A minibinder against a greasy, arginine-edged site on a Halomonas DUF1353 protein

A surface that mixes greasy side chains with positive charges poses a double problem. A binder must shield the leucines and aromatic rings from water, yet leave the neighbouring arginines either solvated or paired with polar groups. Such a site lies on the DUF1353 domain-containing protein from Halomonas, the target of this helical, 71-residue minibinder.

The target sequence, possibly one domain of the protein, was: MQVEIPHRLLTTRAPSDAPAPWARHATRWMVASTWVVIADGKRFEIPVGFVFDGSSVPRLLWWLWPPGYAPAWEAACFHDWCYAFGYRRVSKRFADDAFRSIMLRQGARPWIARIFHAAVSRFGRGGW

The starting binder was: QEDEVMRLFFRFMRKAQRRILKKKGGSDDEDQESVEAAMARMSPKEYKKAKKPDQKDFRKFVEKVLAIEAQ

All structures were computed rather than measured, as was every judgement that a change raised, lowered or preserved binding. In the starting model, the binder's first helix lay across target L60, L61, L64, I115 and F123. Its second helix reached target P58, F123 and R125, and its third ran past target W63, W65 and W111. Each trial altered the binder and was compared with the working design, the best found up to that point.

In trial 1, with I20W+Y47R+F58Y+L66A, the predicted interaction was weakened, and no reliable pose emerged. Binder I20 and Y47 had rested on target W63, F58 on target L64 and W65, and L66 on target W111. Y47 had also hydrogen-bonded to the backbone of target R59, where a second arginine might be repelled, but no single substitution could be blamed.

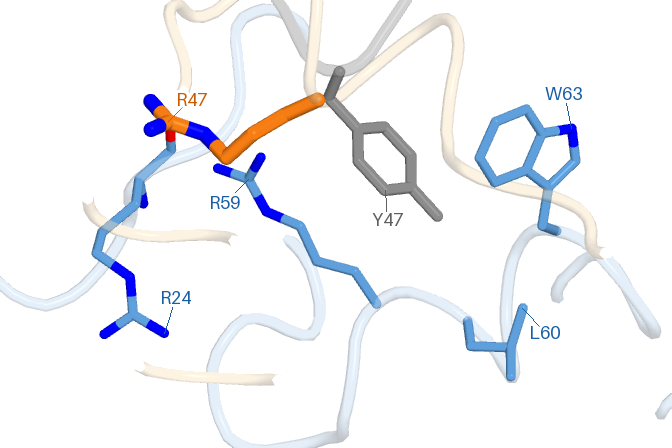
Y47R, laid onto the earlier pose, near target R24, R59, L60 and W63, with the old side chain gray, the new one orange and target residues blue. Here and below, any dashes link polar atoms that lie close in one sampled model; the text counts only contacts that most of the models share.

In trial 2, A50T pushed predicted binding downward. Binder A50 had sat against target W63, and the variant could not be placed with confidence. Threonine is larger, branched and less comfortable in a helix, so crowding or helix strain was a plausible cause.

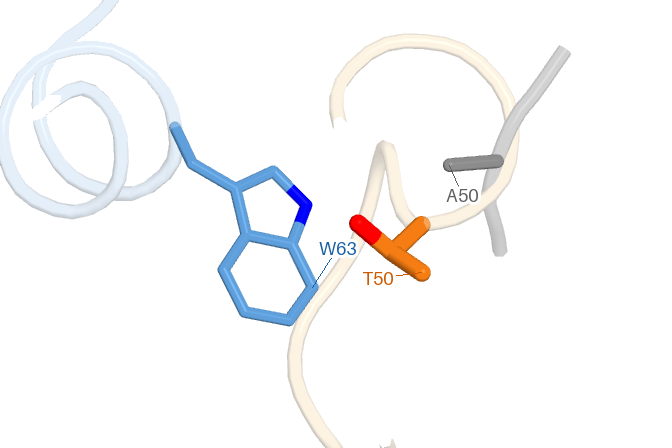
A50T beside target W63.

In trial 3, the binder carrying E36Q showed essentially no change in predicted affinity and was not adopted. Glutamine lay on target P58 and F123 just as glutamate had, suggesting that in this pose the charge mattered little.

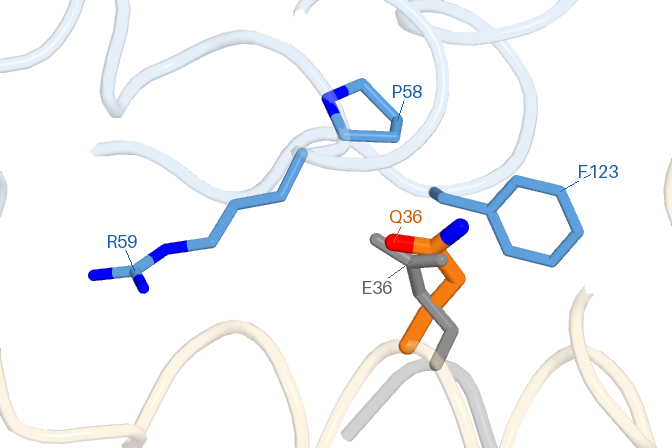
E36Q with target P58, R59 and F123.

Trial 4, M42L+F58N, brought predicted binding down and left the pose uncertain. Binder M42, in a loop, had formed a backbone hydrogen bond to target R59, which leucine could in principle retain. The likelier cost was a small polar asparagine replacing the ring that covered target L64 and W65.

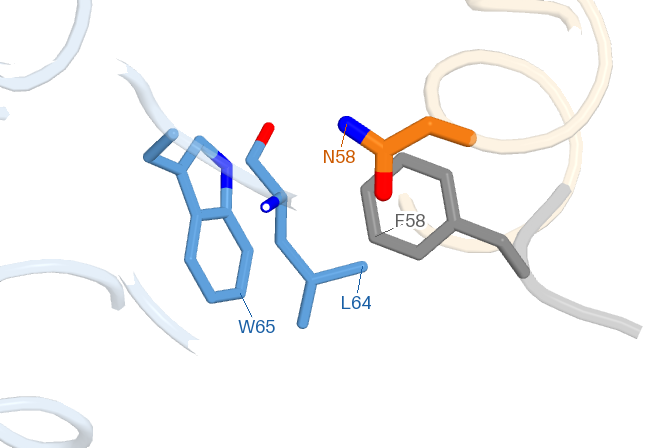
F58N, laid onto the earlier pose, near target L64 and W65.

In trial 5, the effect of F9L+E36Q+K52R+V65T was to reduce predicted binding, with no dependable pose. As E36Q alone had been neutral, suspicion fell on the others. Binder F9 had touched target L61 and I115, K52 target W63, and V65 target W111. A smaller side chain at 9 and a hydroxyl at 65 may have suited these greasy surfaces poorly.

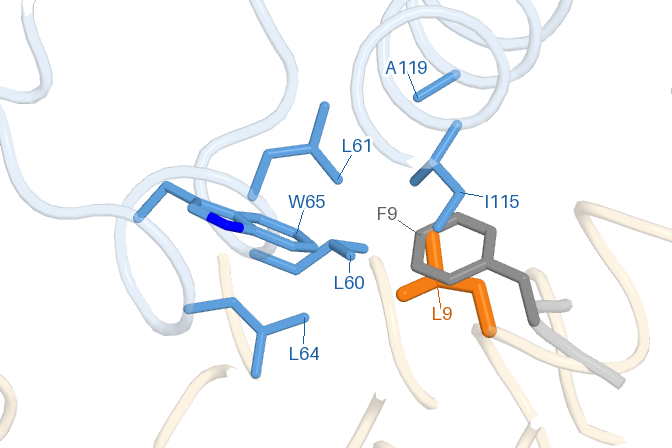
F9L among target L60, L61, L64, W65, I115 and A119.

With E33D+Q55M, in trial 6, predicted binding improved greatly, and this became the working design. On the second helix, the shorter acid moved its salt bridge from target R125 to R122. Binder position 55 had no persistent contact before or after. Elsewhere, binder E2 paired with target R114, F10 reached target A119, and the backbone of M39 hydrogen-bonded to target R59, while Y47 lost its bond to that residue. The binder seemed to have reseated itself, though neither substitution could be credited alone.

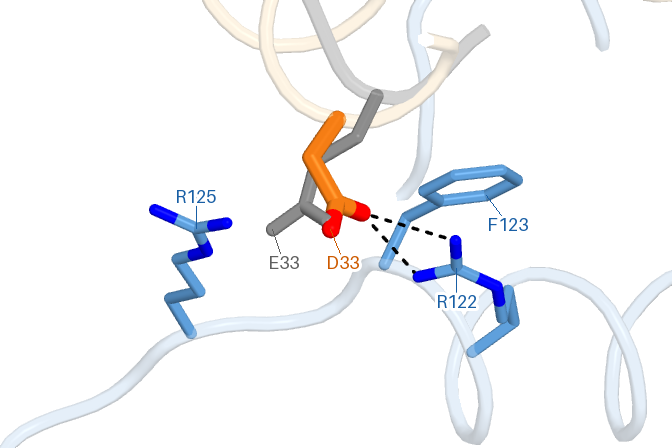
E33D with target R122, F123 and R125.

In trial 7, with F12L+D33E+E36W+S43P, the modelled interaction was greatly weakened, and no convincing pose remained. The set shrank the binder side chain lying on target L64, lengthened the acid paired with target R122, put a bulky ring beside target P58 and F123, and stiffened a loop that grazed target R59. Any of these might have contributed.

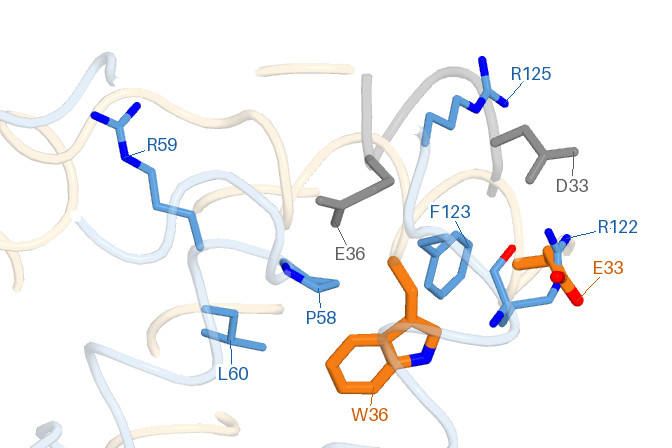
E36W and D33E, laid onto the earlier pose, near target P58, R59, L60, R122, F123 and R125.

In trial 8, D54V moved predicted binding upward and was carried forward. The aspartate on the third helix had made no lasting contact, whereas valine settled against target W63, presumably because a hydrocarbon covers an indole ring without the cost of stripping water from a charge. Binder E36 gained a hydrogen bond to the backbone of target R59, and both it and M39 came to lie against that arginine. The first helix gave up contacts with target L61, A118 and A119.

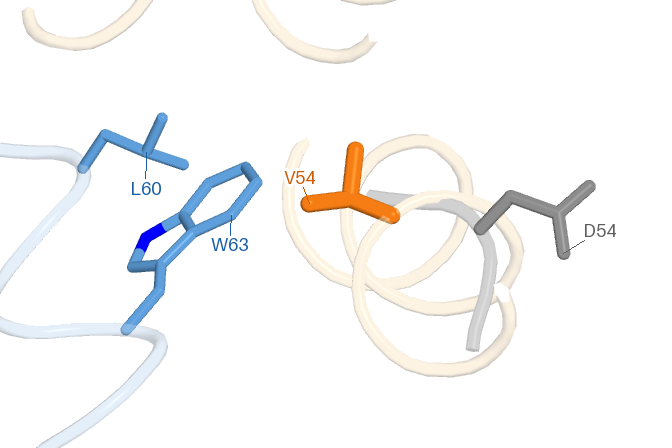
D54V with target L60 and W63.

In trial 9, the binder carrying F12I+V65I showed a large loss of predicted affinity. I65 still met target W111, but I12 no longer held target L64, and binder F9 and F58 both came away from target W65. The ring at 12 probably supported this whole nonpolar cluster, although it was not tested alone.

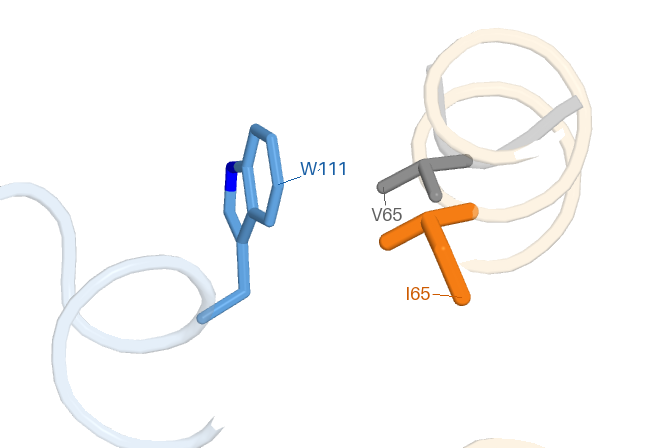
V65I beside target W111.

Trial 10, F12L+I20F+Y47R+F58L, sent predicted binding far down and yielded no trustworthy pose. Both binder phenylalanines on target L64 became leucines. Beside target W63, binder position 20 grew bulkier and Y47, by then hydrogen-bonded to that tryptophan, became cationic. The result was consistent with a need for rings at 12 and 58, without proving it.

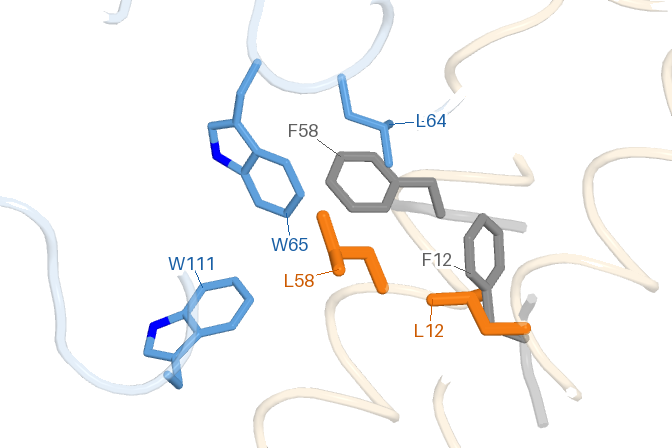
F58L and F12L with target L64, W65 and W111.

In trial 11, the effect of E36D was a drop in predicted binding. Binder E36 had by then acquired a salt bridge with target R59. Aspartate still lay against that arginine and hydrogen-bonded to its backbone, but the salt bridge disappeared, as did the contact of binder F9 with target W65. In this setting the shorter acid apparently lacked the reach.

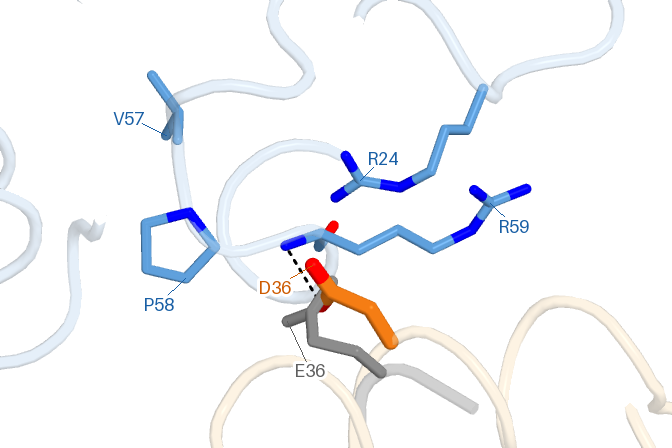
E36D with target R24, V57, P58 and R59.

With E2D+F10A+M13I+K51L, in trial 12, predicted binding weakened. Binder D2 preserved the salt bridge with target R114, and L51 stayed on target W63. However, A10 gave up target A118, R122 and F123, while I13 kept target L60 but lost P58 and F123. Uncovering this patch was the most evident cost.

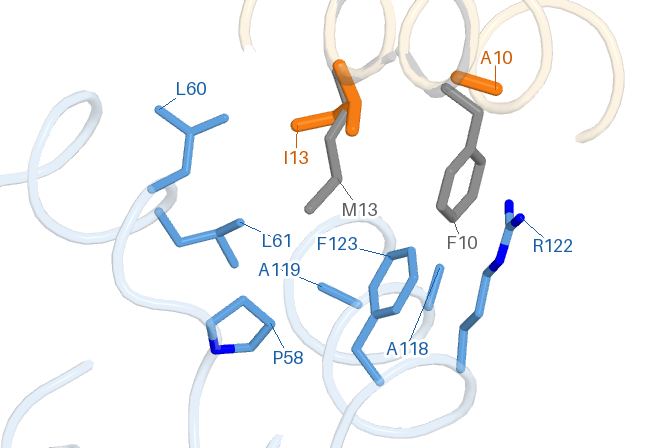
M13I and F10A with target P58, L60, L61, A118, A119, R122 and F123.

In trial 13, with V5P+A16V+E36D+V54K, the computed interaction was much weakened and the pose was unresolved. Besides repeating E36D, the set put a helix-breaking proline in the first helix, enlarged the binder alanine facing target L60, and replaced the valine on target W63 with a charged residue. Their separate costs were unknown.

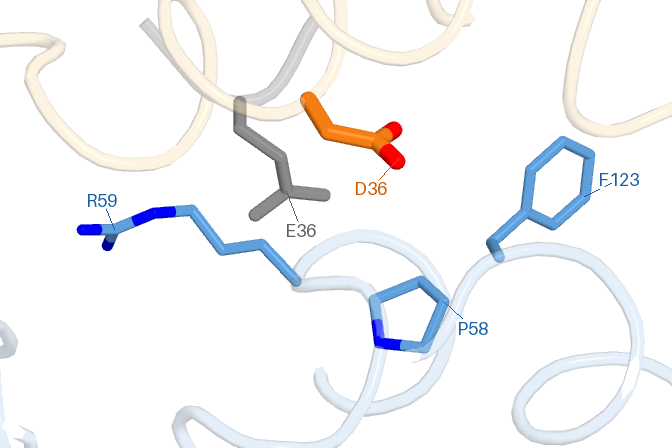
E36D, laid onto the earlier pose, near target P58, R59 and F123.

In trial 14, M13Q+A16L+I20A+Y47E drove predicted binding sharply downward. Binder Q13 lost target P58 and L60 and only brushed F123, and A20 no longer reached target W63. L16 remained on target L60, while E47 kept its hold on target W63 and added a salt bridge with target R59. The new ion pair evidently did not make up for the lost nonpolar cover.

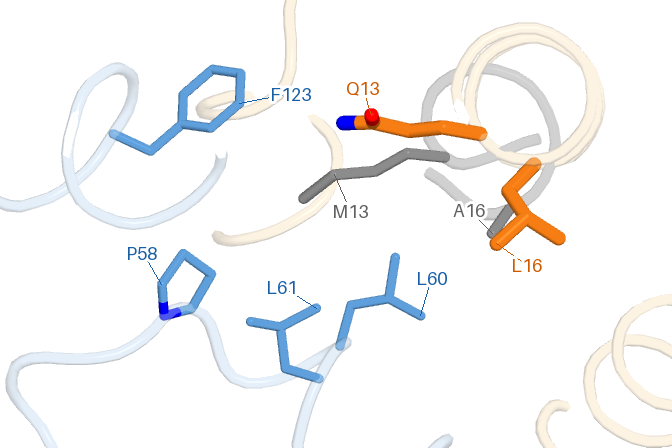
M13Q and A16L with target P58, L60, L61 and F123.

In trial 15, the binder carrying K23A+E36D+Y47E+E69M showed a gain in predicted affinity and became the working design. M69 lay against target W111, where glutamate had offered a hydrogen bond, and binder E2 and D3 made new polar contacts with target R114. Binder position 23 remained without a steady partner, E47 touched target W63 without the tyrosine's hydrogen bond, and D36 again lacked the salt bridge with target R59. Since E36D alone had been unfavorable, its companions probably outweighed or altered its effect. Methionine on the indole was a plausible but unproven contributor.

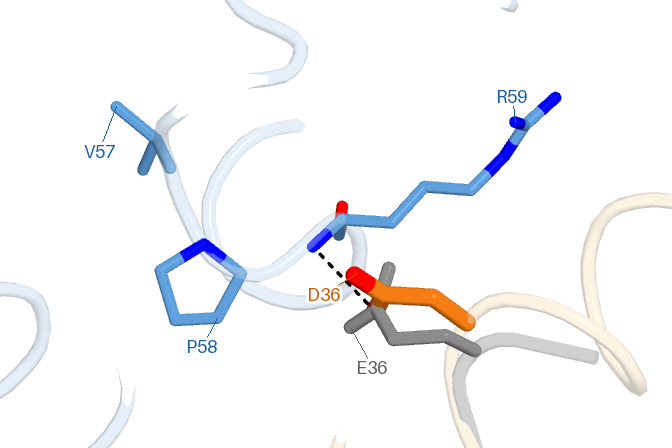
E36D with target V57, P58 and R59.

Trial 16, D36E+M42E, brought predicted binding far down. The restored glutamate lay on target F123 instead of hydrogen-bonding to the backbone of target R59. Binder position 42 left target W63 for target H25 and R59. Binder M39 lost target R59 and L60, and binder K24 came close to the like charge of target R59. Glutamate at 36 had served earlier, so the new charge in the loop may have caused the shift, but the pair was not separated.

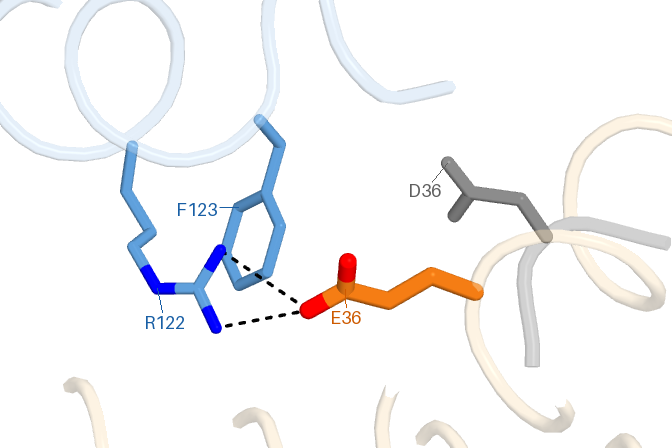
D36E, with the old binder laid onto the new pose, near target R122 and F123.

The best design overall came from trial 15 and carried K23A+E33D+E36D+Y47E+D54V+Q55M+E69M. It was predicted to bind far better than the start, with a confidently modelled interface in which binder M55 now touched target L64 and binder D33 paired with target R125.

Its sequence was: QEDEVMRLFFRFMRKAQRRILKAKGGSDDEDQDSVDAAMARMSPKEEKKAKKPVMKDFRKFVEKVLAIMAQ

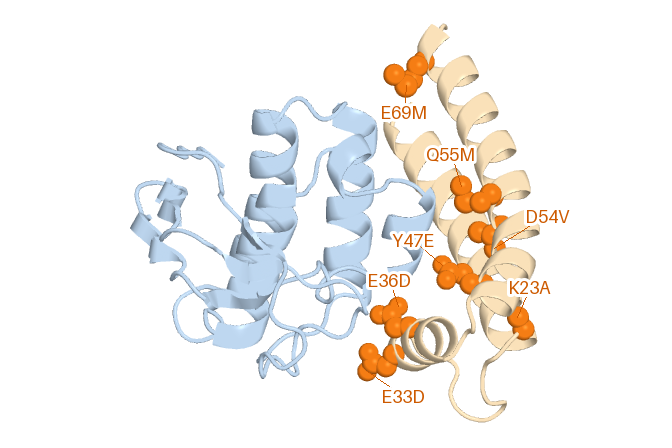
The final complex, with the target pale blue, the binder pale orange and side chains that differ from the start as orange spheres.

For this target, the predictions favored a broad nonpolar face. Binder phenylalanines at 9, 12, 58 and 61 covered target L64, W65, W111 and I115, while F10 and M13 covered the patch around target F123. Target W63 suited hydrophobic partners at binder positions 20, 39, 42 and 54, with the valine at 54 supported by a single substitution. Target W111 was met by binder V65 and M69, and target L60 by A16 and M39.

At the edges, the predictions favored acids: binder positions 2 and 3 for target R114, 33 for target R122 or R125, and 36 for the backbone of target R59, where the preferred length seemed to depend on the rest of the design. They argued against threonine at 50 in the starting pose and, on the weaker evidence of combined substitutions, against shrinking the phenylalanines, making 13, 42 or 54 polar, placing arginine at 47, or trading nonpolar cover for an extra salt bridge.